The target was a bacterial response regulator from Pseudomonadota, possibly just one domain of it: MRLLLVEDDPVLSRTMAQGLENAGYRVELAHTVEEAQHWWAVQAFDAVLLDLNLPHAAHARSGLGSGLTALRSARARGDRTPVLVL

The starting design was a 75-residue minibinder: NKKKEEKEQKKLLIKIAKFLKKFFEELYEEVKEILKKLEEEEDEEDEEEIERIAYLLKKVAKARKSVLKIILALQ

Computed backbone of the complex, before any changes:
């Protein structure tokens, strides 16, 4: 099983990825909206773990902008991969 | 068959959510202990580290709550 983990905090993301890999998942990390959009478009995932609260200044104008943008883009393409919002 | 796909996706999400619940519970306690030790030392250089660890603890607590809500919603 392959998971996309979208989380900007380097400590939390690395710790989560290690735990998930130890449990038998293959994990791809995305620390930014652009990375998440890239991986989501080029690989098939069984689930996406999505942190909507990404504290980049470019996304401050919406408060929920960056993670939701990646989800909306995928759904617009017809991607139905299940998403767990953290 | 859409119904079969939805059932299999729900089963997968429950499995992941249950793993994450245990993971975040354990991580919360580990981060809490790190913060407690830093606060006991009371060094000015530790103030930035204390703030960073407290922020991490807040994120872990939020993630734990989100996972619990997902588990309840999927049952």
């Amino acid at each position: 099983m392959r998971l996309l983990l979208v989380e900007d905090d380097p400590v939390l993301s690395r710790t989560m990825a290690q735990g998930l890999e130890n449990a038998g998942y293959r994990v791809e990390l995305a620390h930014t909206v652009e990375e998440a959009q890239h991986w989501w478009a080029v690989q098939a995932f069984d689930a996406v773990l999505l942190d909507l609260n990404l504290p980049h200044a470019a996304h401050a104008r919406s408060g929920l902008g960056s993670g939701l943008t990646a989800l909306r883009s995928a759904r617009a393409r017809g991607d139905r991969t299940p998403v767990l919002v953290l | 068959n859409k119904k079969k796909e939805e059932k299999e996706q729900k089963k997968l999400l429950i499995k992941i959510a249950k793993f994450l619940k245990k993971f975040f519970e354990e991580l919360y306690e580990e981060v809490k202990e790190i913060l407690k030790k830093l606060e006991e030392e009371e060094d000015e250089e530790d103030e930035e580290e204390i703030e960073r660890i407290a922020y991490l603890l807040k994120k872990v607590a939020k993630a734990r709550k989100s996972v619990l809500k997902i588990i309840l919603a999927l049952q």

The site on the target combined a helix face running from V11 to A23, a largely hydrophobic set of strand residues including L3, L49 and L84, and loops carrying acidic residues such as D9 and D51. The binder met it with two helices. Below, target residues are always called such, and all others belong to the binder. Every structure and effect described here is a structural model's prediction, plausible but untested by experiment.

The first round tried S66L, which was predicted to be deleterious relative to the starting design. Leucine, in the second helix, lay against target L86 just as serine had. Elsewhere, L13 and I16 lost target L84, and I16 replaced L20 against target L49. The bulky hydrophobic side chain may have shifted the binder on the strands.

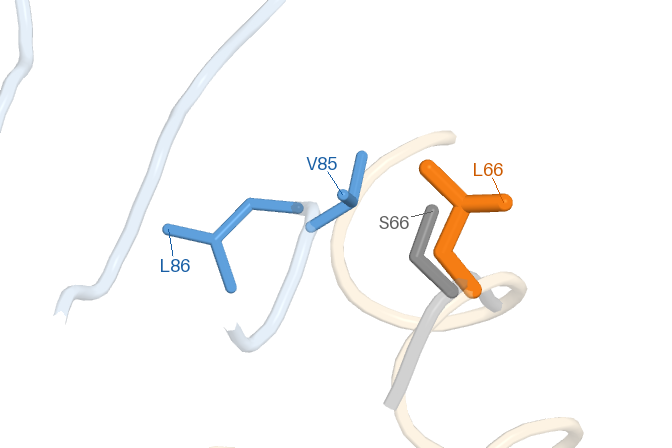
S66L beside target V85 and L86, with the old side chain gray, the new one orange and target residues blue. In every panel, a dashed line is a polar contact in that particular model; the discussion ignores those that don't recur across predictions.

Q9N+F19M+Y55I came next and was less likely to bind, by the model. N9 kept the contact with target P82, and position 55 had no lasting contact before or after. In the first helix, F19 had spanned target G19, L20 and A23, whereas methionine reached only target L20. Losing the broad ring was a plausible cause, though the changes were not tested separately.

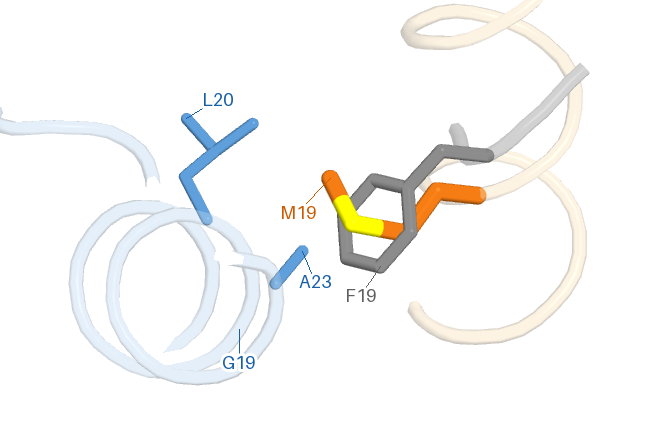
F19M with target G19, L20 and A23.

L20V, in round three, was predicted to be deleterious. Leucine had reached target L49 on a strand, while the shorter valine met target M16 on the helix. Some new contacts appeared nearby, but L13 and I16 lost target L84, suggesting that leucine's length helped seat the first helix.

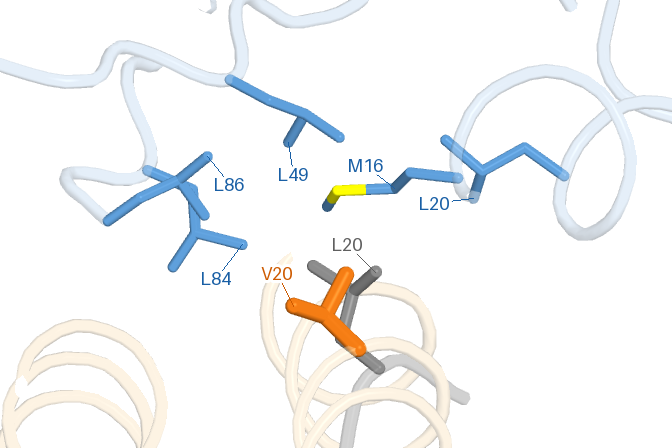
L20V among target M16, L20, L49, L84 and L86.

With K15E+L20A+Y55E, the model made binding much less likely. It could not place the binder reliably, so no new contacts could be read. Alanine removed most of a packing side chain, and the glutamates brought negative charge toward a partly acidic site; either might have mattered.

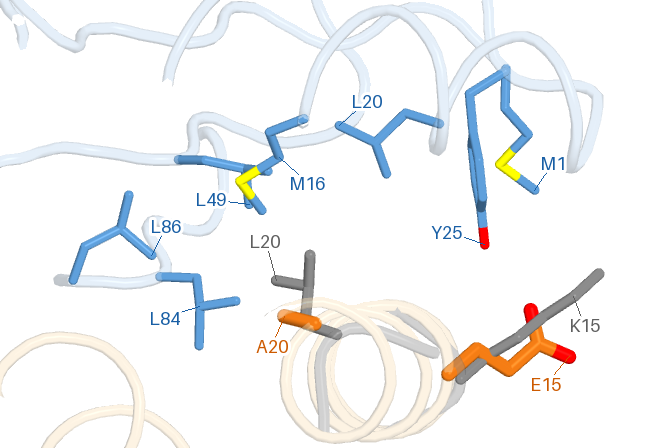
L20A and K15E with target M1, M16, L20, Y25, L49, L84 and L86.

Round five tested S66N, and the prediction was neutral. Asparagine stayed against target L86 and added a hydrogen bond to its backbone, while F24 also gained that residue. Compared with the leucine result, this suggested that position 66 suited modest polar side chains. The starting design remained the current lead.

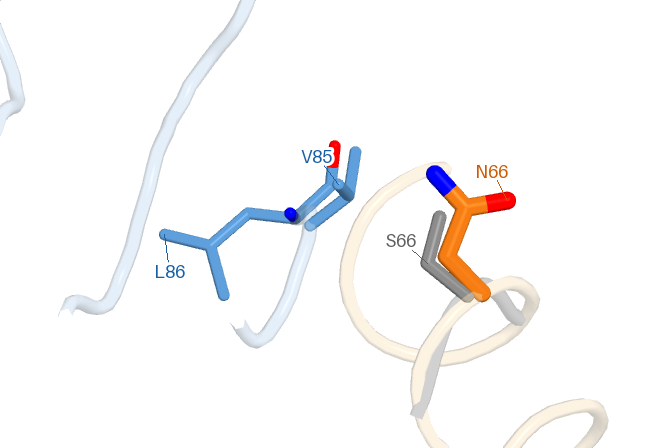
S66N next to target V85 and L86.

I16P lowered the modelled likelihood of binding. Isoleucine had bridged target Y25 and L84; proline kept the former but exchanged the latter for target M1. Nearer the start of the helix, Q9 and L12 lost target P82 and D46, respectively. Proline lacks the backbone NH that a helix uses for hydrogen bonding, so local distortion was a reasonable explanation.

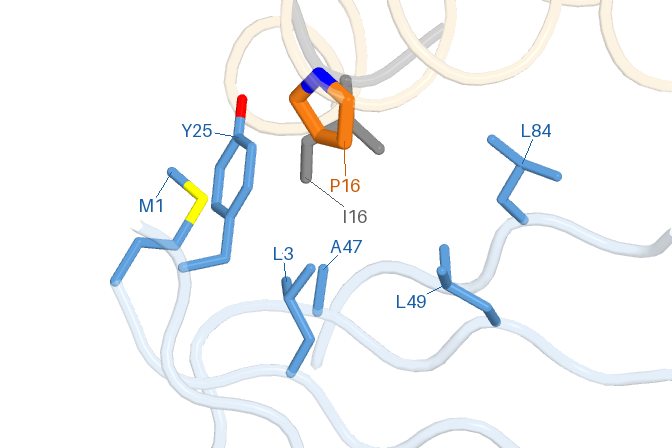
I16P among target M1, L3, Y25, A47, L49 and L84.

In round seven, K59N was predicted to be deleterious. From the second helix, lysine had formed salt bridges with target E7, D8 and D51. Asparagine, shorter and uncharged, merely rested on target L54. The acidic cluster had lost its positive partner, which probably accounted for the decline.

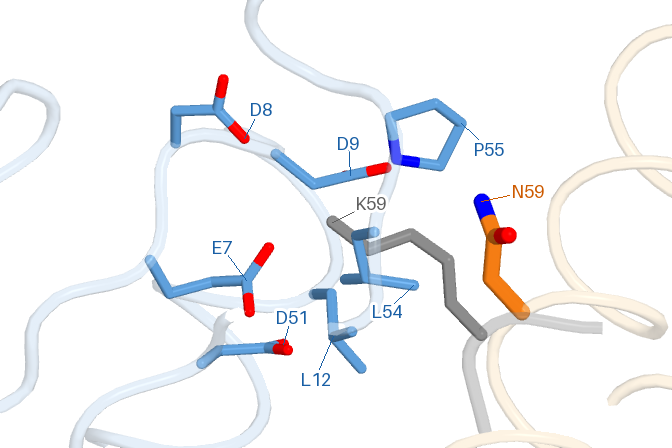
K59N facing target E7, D8, D9, L12, D51, L54 and P55.

L13E came out neutral in the model and was not kept. Glutamate lay on target P82 and L84, as leucine had. Its methylene groups could perhaps supply the packing while its charged tip pointed toward solvent.

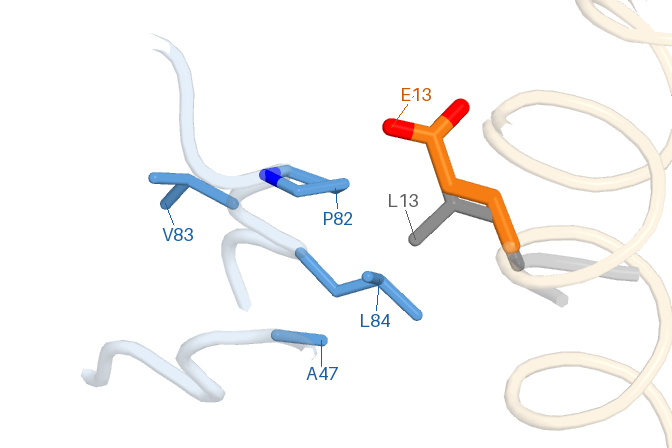
L13E with target A47, P82, V83 and L84.

For K62R, the prediction was also neutral, leaving the current lead in place. Lysine had only grazed target N53 and L86, and arginine grazed target N53 alone. Exchanging positive residues at the rim apparently mattered little.

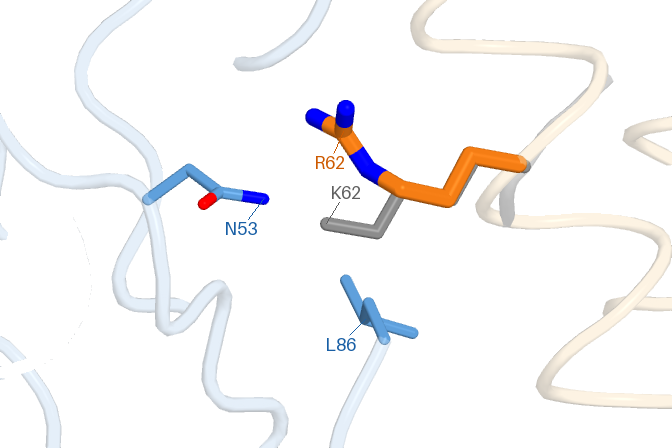
K62R near target N53 and L86.

Round ten introduced R52Y, which was predicted to be beneficial and became the current lead. Arginine, on the second helix, had held no persistent contact. Tyrosine hydrogen-bonded to target D9 and lay against target D9 and V11, and L56 also reached target V11. A ring with a hydroxyl seemed well suited to this pairing of an acid and a small hydrophobic residue.

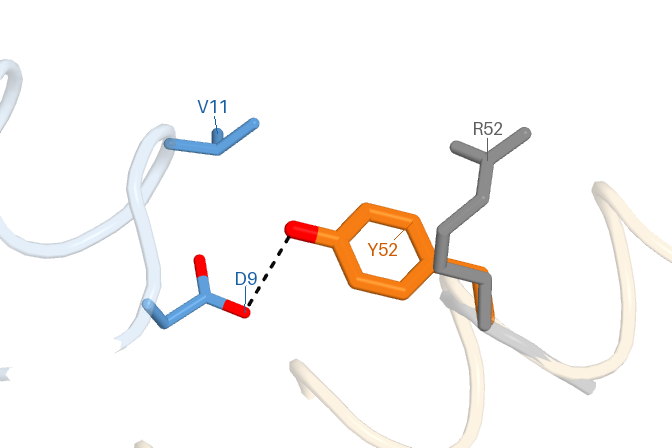
R52Y with target D9 and V11.

Y52M was far less likely to bind than the new lead, by the model. Methionine made no lasting contact, and L56 lost target V11. Since neither arginine nor methionine engaged this patch, tyrosine's ring, hydroxyl or both probably mattered more than length or hydrophobicity alone.

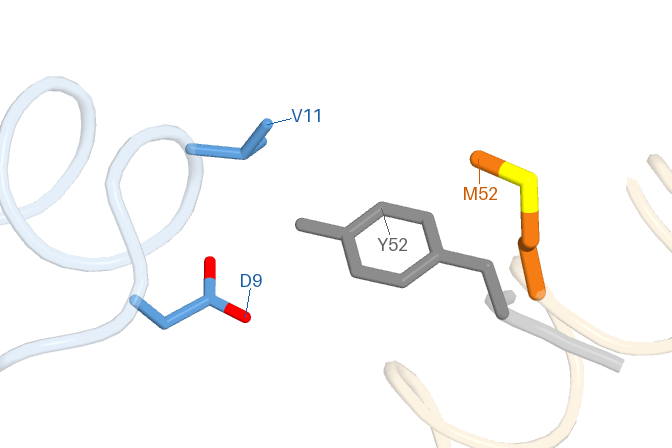
Y52M beside target D9 and V11.

The model predicted L13I, in round twelve, to be beneficial, and it joined Y52 in the current lead. Isoleucine touched the same target P82 and L84 as leucine and glutamate had. Its branched shape may have fitted more snugly, but the contacts themselves did not explain the gain.

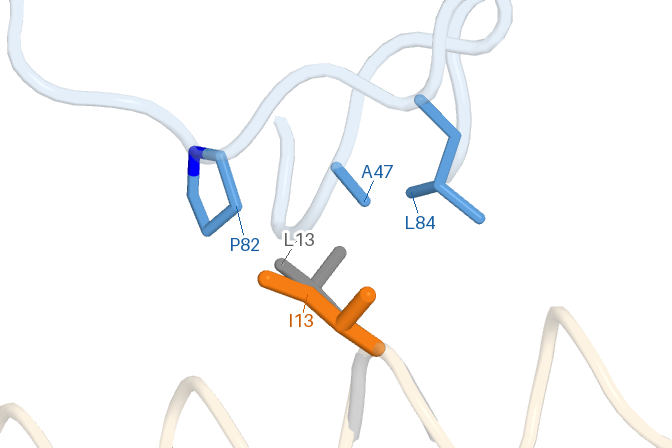
L13I against target A47, P82 and L84.

L12Y+F23A+K59Y was predicted to be strongly deleterious, and the model found no dependable binding arrangement. In the current lead, L12 lay on target M1 and D46, F23 covered target T15 and M16, and K59 paired with the acidic cluster. The variant enlarged the first, cut back the second and neutralized the third, so no single change could be blamed.

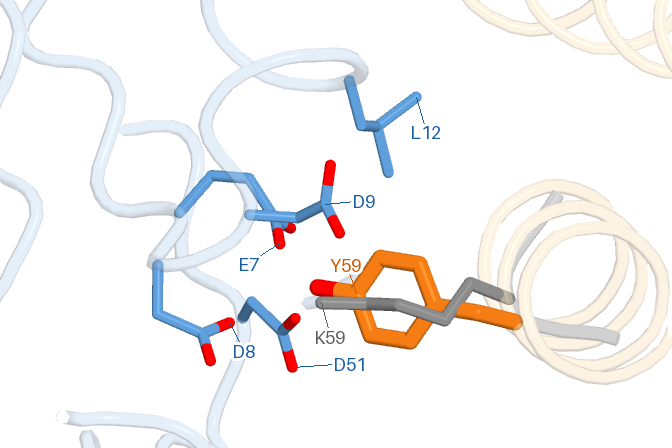
K59Y, with the variant laid onto the earlier design's pose, near target E7, D8, D9, L12 and D51.

Round fourteen combined E8R+E40A+I70T. This variant was more likely to bind, by the model, and all three changes entered the current lead. Positions 8 and 40 had no stable target contact in either form, and threonine kept isoleucine's contact with target L84. I16 gained target L3 and L49, and A17 gained target L84, while L20 lost target L49. The first helix seemed to have settled differently on the strands, though which change was responsible remained unknown.

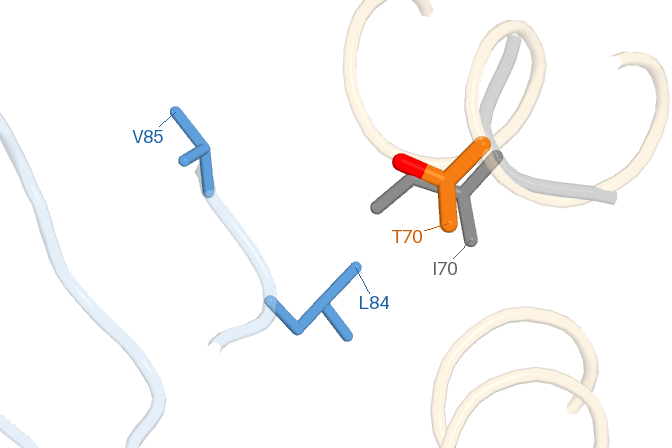
I70T with target L84 and V85.

F24W sharply reduced the predicted likelihood of binding. Phenylalanine had bridged target M16 on the helix and target L86 at the chain's end. Tryptophan kept target M16 but met target L12 in place of L86. The larger ring may have fitted poorly between the two surfaces.

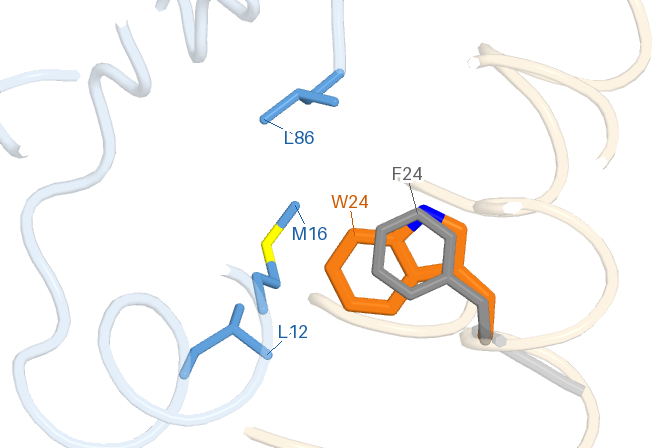
F24W among target L12, M16 and L86.

Round sixteen, Q9V+L20G+Y55F, was strongly deleterious in the prediction. V9 retained target P82, and F55 stayed marginal. Leucine at position 20 had by now been resting on target M16 and L20; glycine held neither, and L27 lost target T15. Glycine removes packing and destabilizes helices, making it the likeliest cause, in line with L20V, although it was not tested alone.

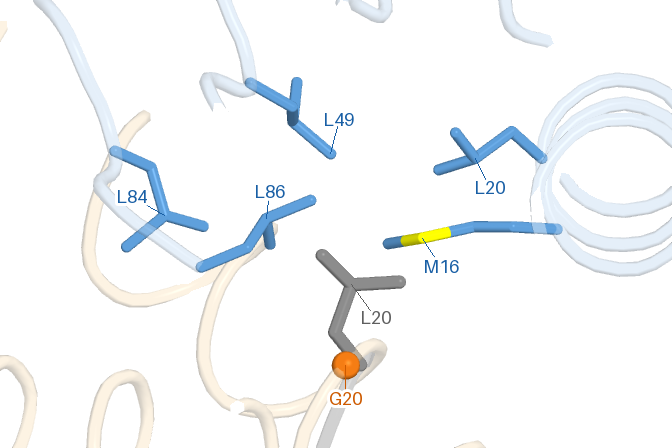
L20G with target M16, L20, L49, L84 and L86.

A63G was predicted to be neutral and was not carried forward. Both alanine and glycine only brushed target L86, so this methyl group on the second helix seemed to contribute little.

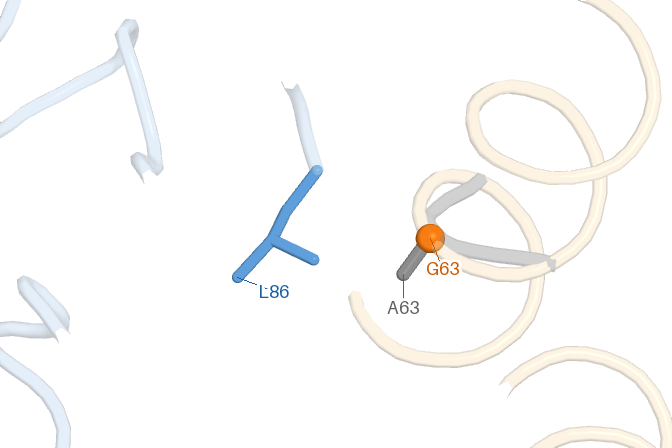
A63G near target L86.

By the model, F19Q made binding less likely. Glutamine hydrogen-bonded to target Y25 and lay against it, but gave up the ring's coverage of target G19, L20 and A23. The neighboring L20 also lost target M16. The hydrogen bond apparently could not repay the lost hydrophobic packing, consistent with the earlier variant containing F19M.

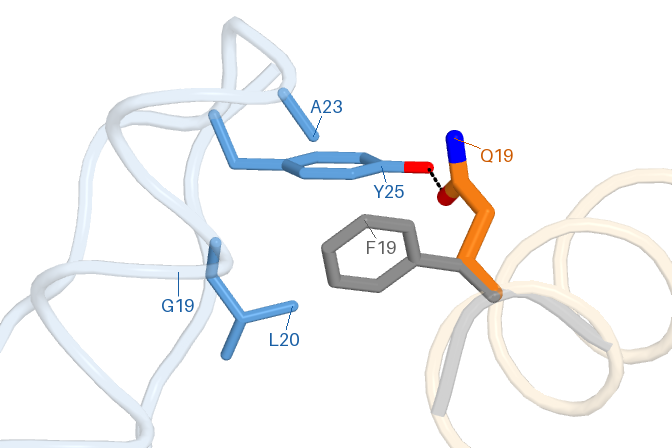
F19Q with target G19, L20, A23 and Y25.

In round nineteen, Y55N was predicted to be neutral and was not kept. Tyrosine had only skimmed target D9 and H56, and asparagine made no persistent contact. This hinted that position 55 had not driven the earlier combined results, though those used different residues.

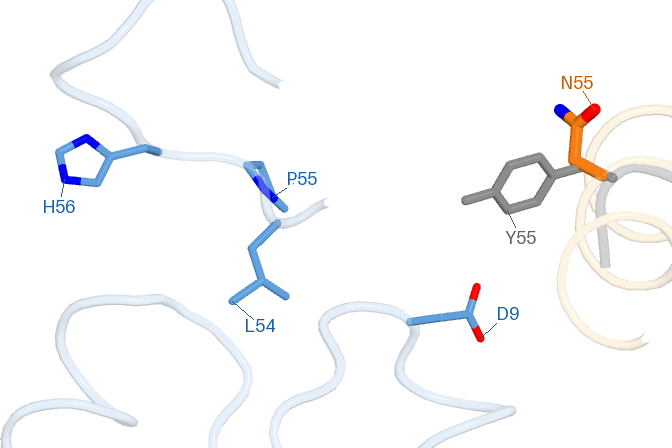
Y55N near target D9, L54, P55 and H56.

The best design overall carried E8R+L13I+E40A+R52Y+I70T. It was far more likely to bind than the start, by the model, and its interface was predicted with confidence.

Its sequence was: NKKKEEKRQKKLIIKIAKFLKKFFEELYEEVKEILKKLEAEEDEEDEEEIEYIAYLLKKVAKARKSVLKTILALQ

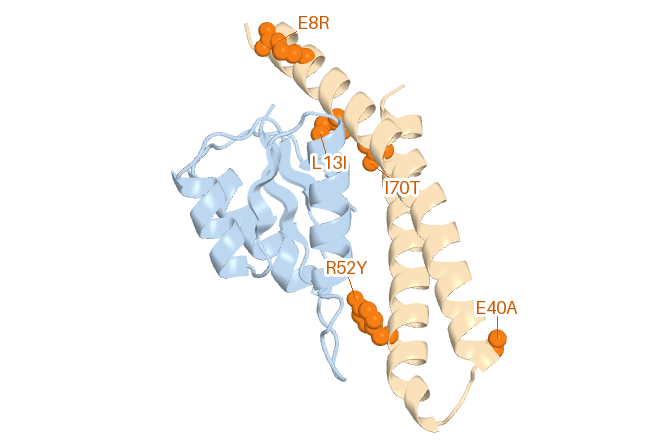
The whole final complex, with the target pale blue, the binder pale orange and side chains that differ from the start as orange spheres.

For this target, the predictions favored a continuous hydrophobic face on the binder's first helix. Isoleucine at 13 and 16 covered the strands around target L84, while F19, L20, F23 and F24 covered the target helix from T15 to A23. Phenylalanine was preferred at 19 and 24 and leucine at 20; the importance of F23 was not isolated. On the second helix, the predictions favored tyrosine at 52 for target D9 and V11, a long positive side chain at 59 for target E7 and D51, and a modest polar residue at 66. Positions 55, 62 and 63 tolerated the single changes tried.

The predictions disfavored proline at 16, shorter side chains at 20, a polar residue at 19, tryptophan at 24, leucine at 66, and loss of either the tyrosine at 52 or the charge at 59. Hydrogen bonds alone were not enough in the model: the one that accompanied a gain came with new packing and left the hydrophobic face intact.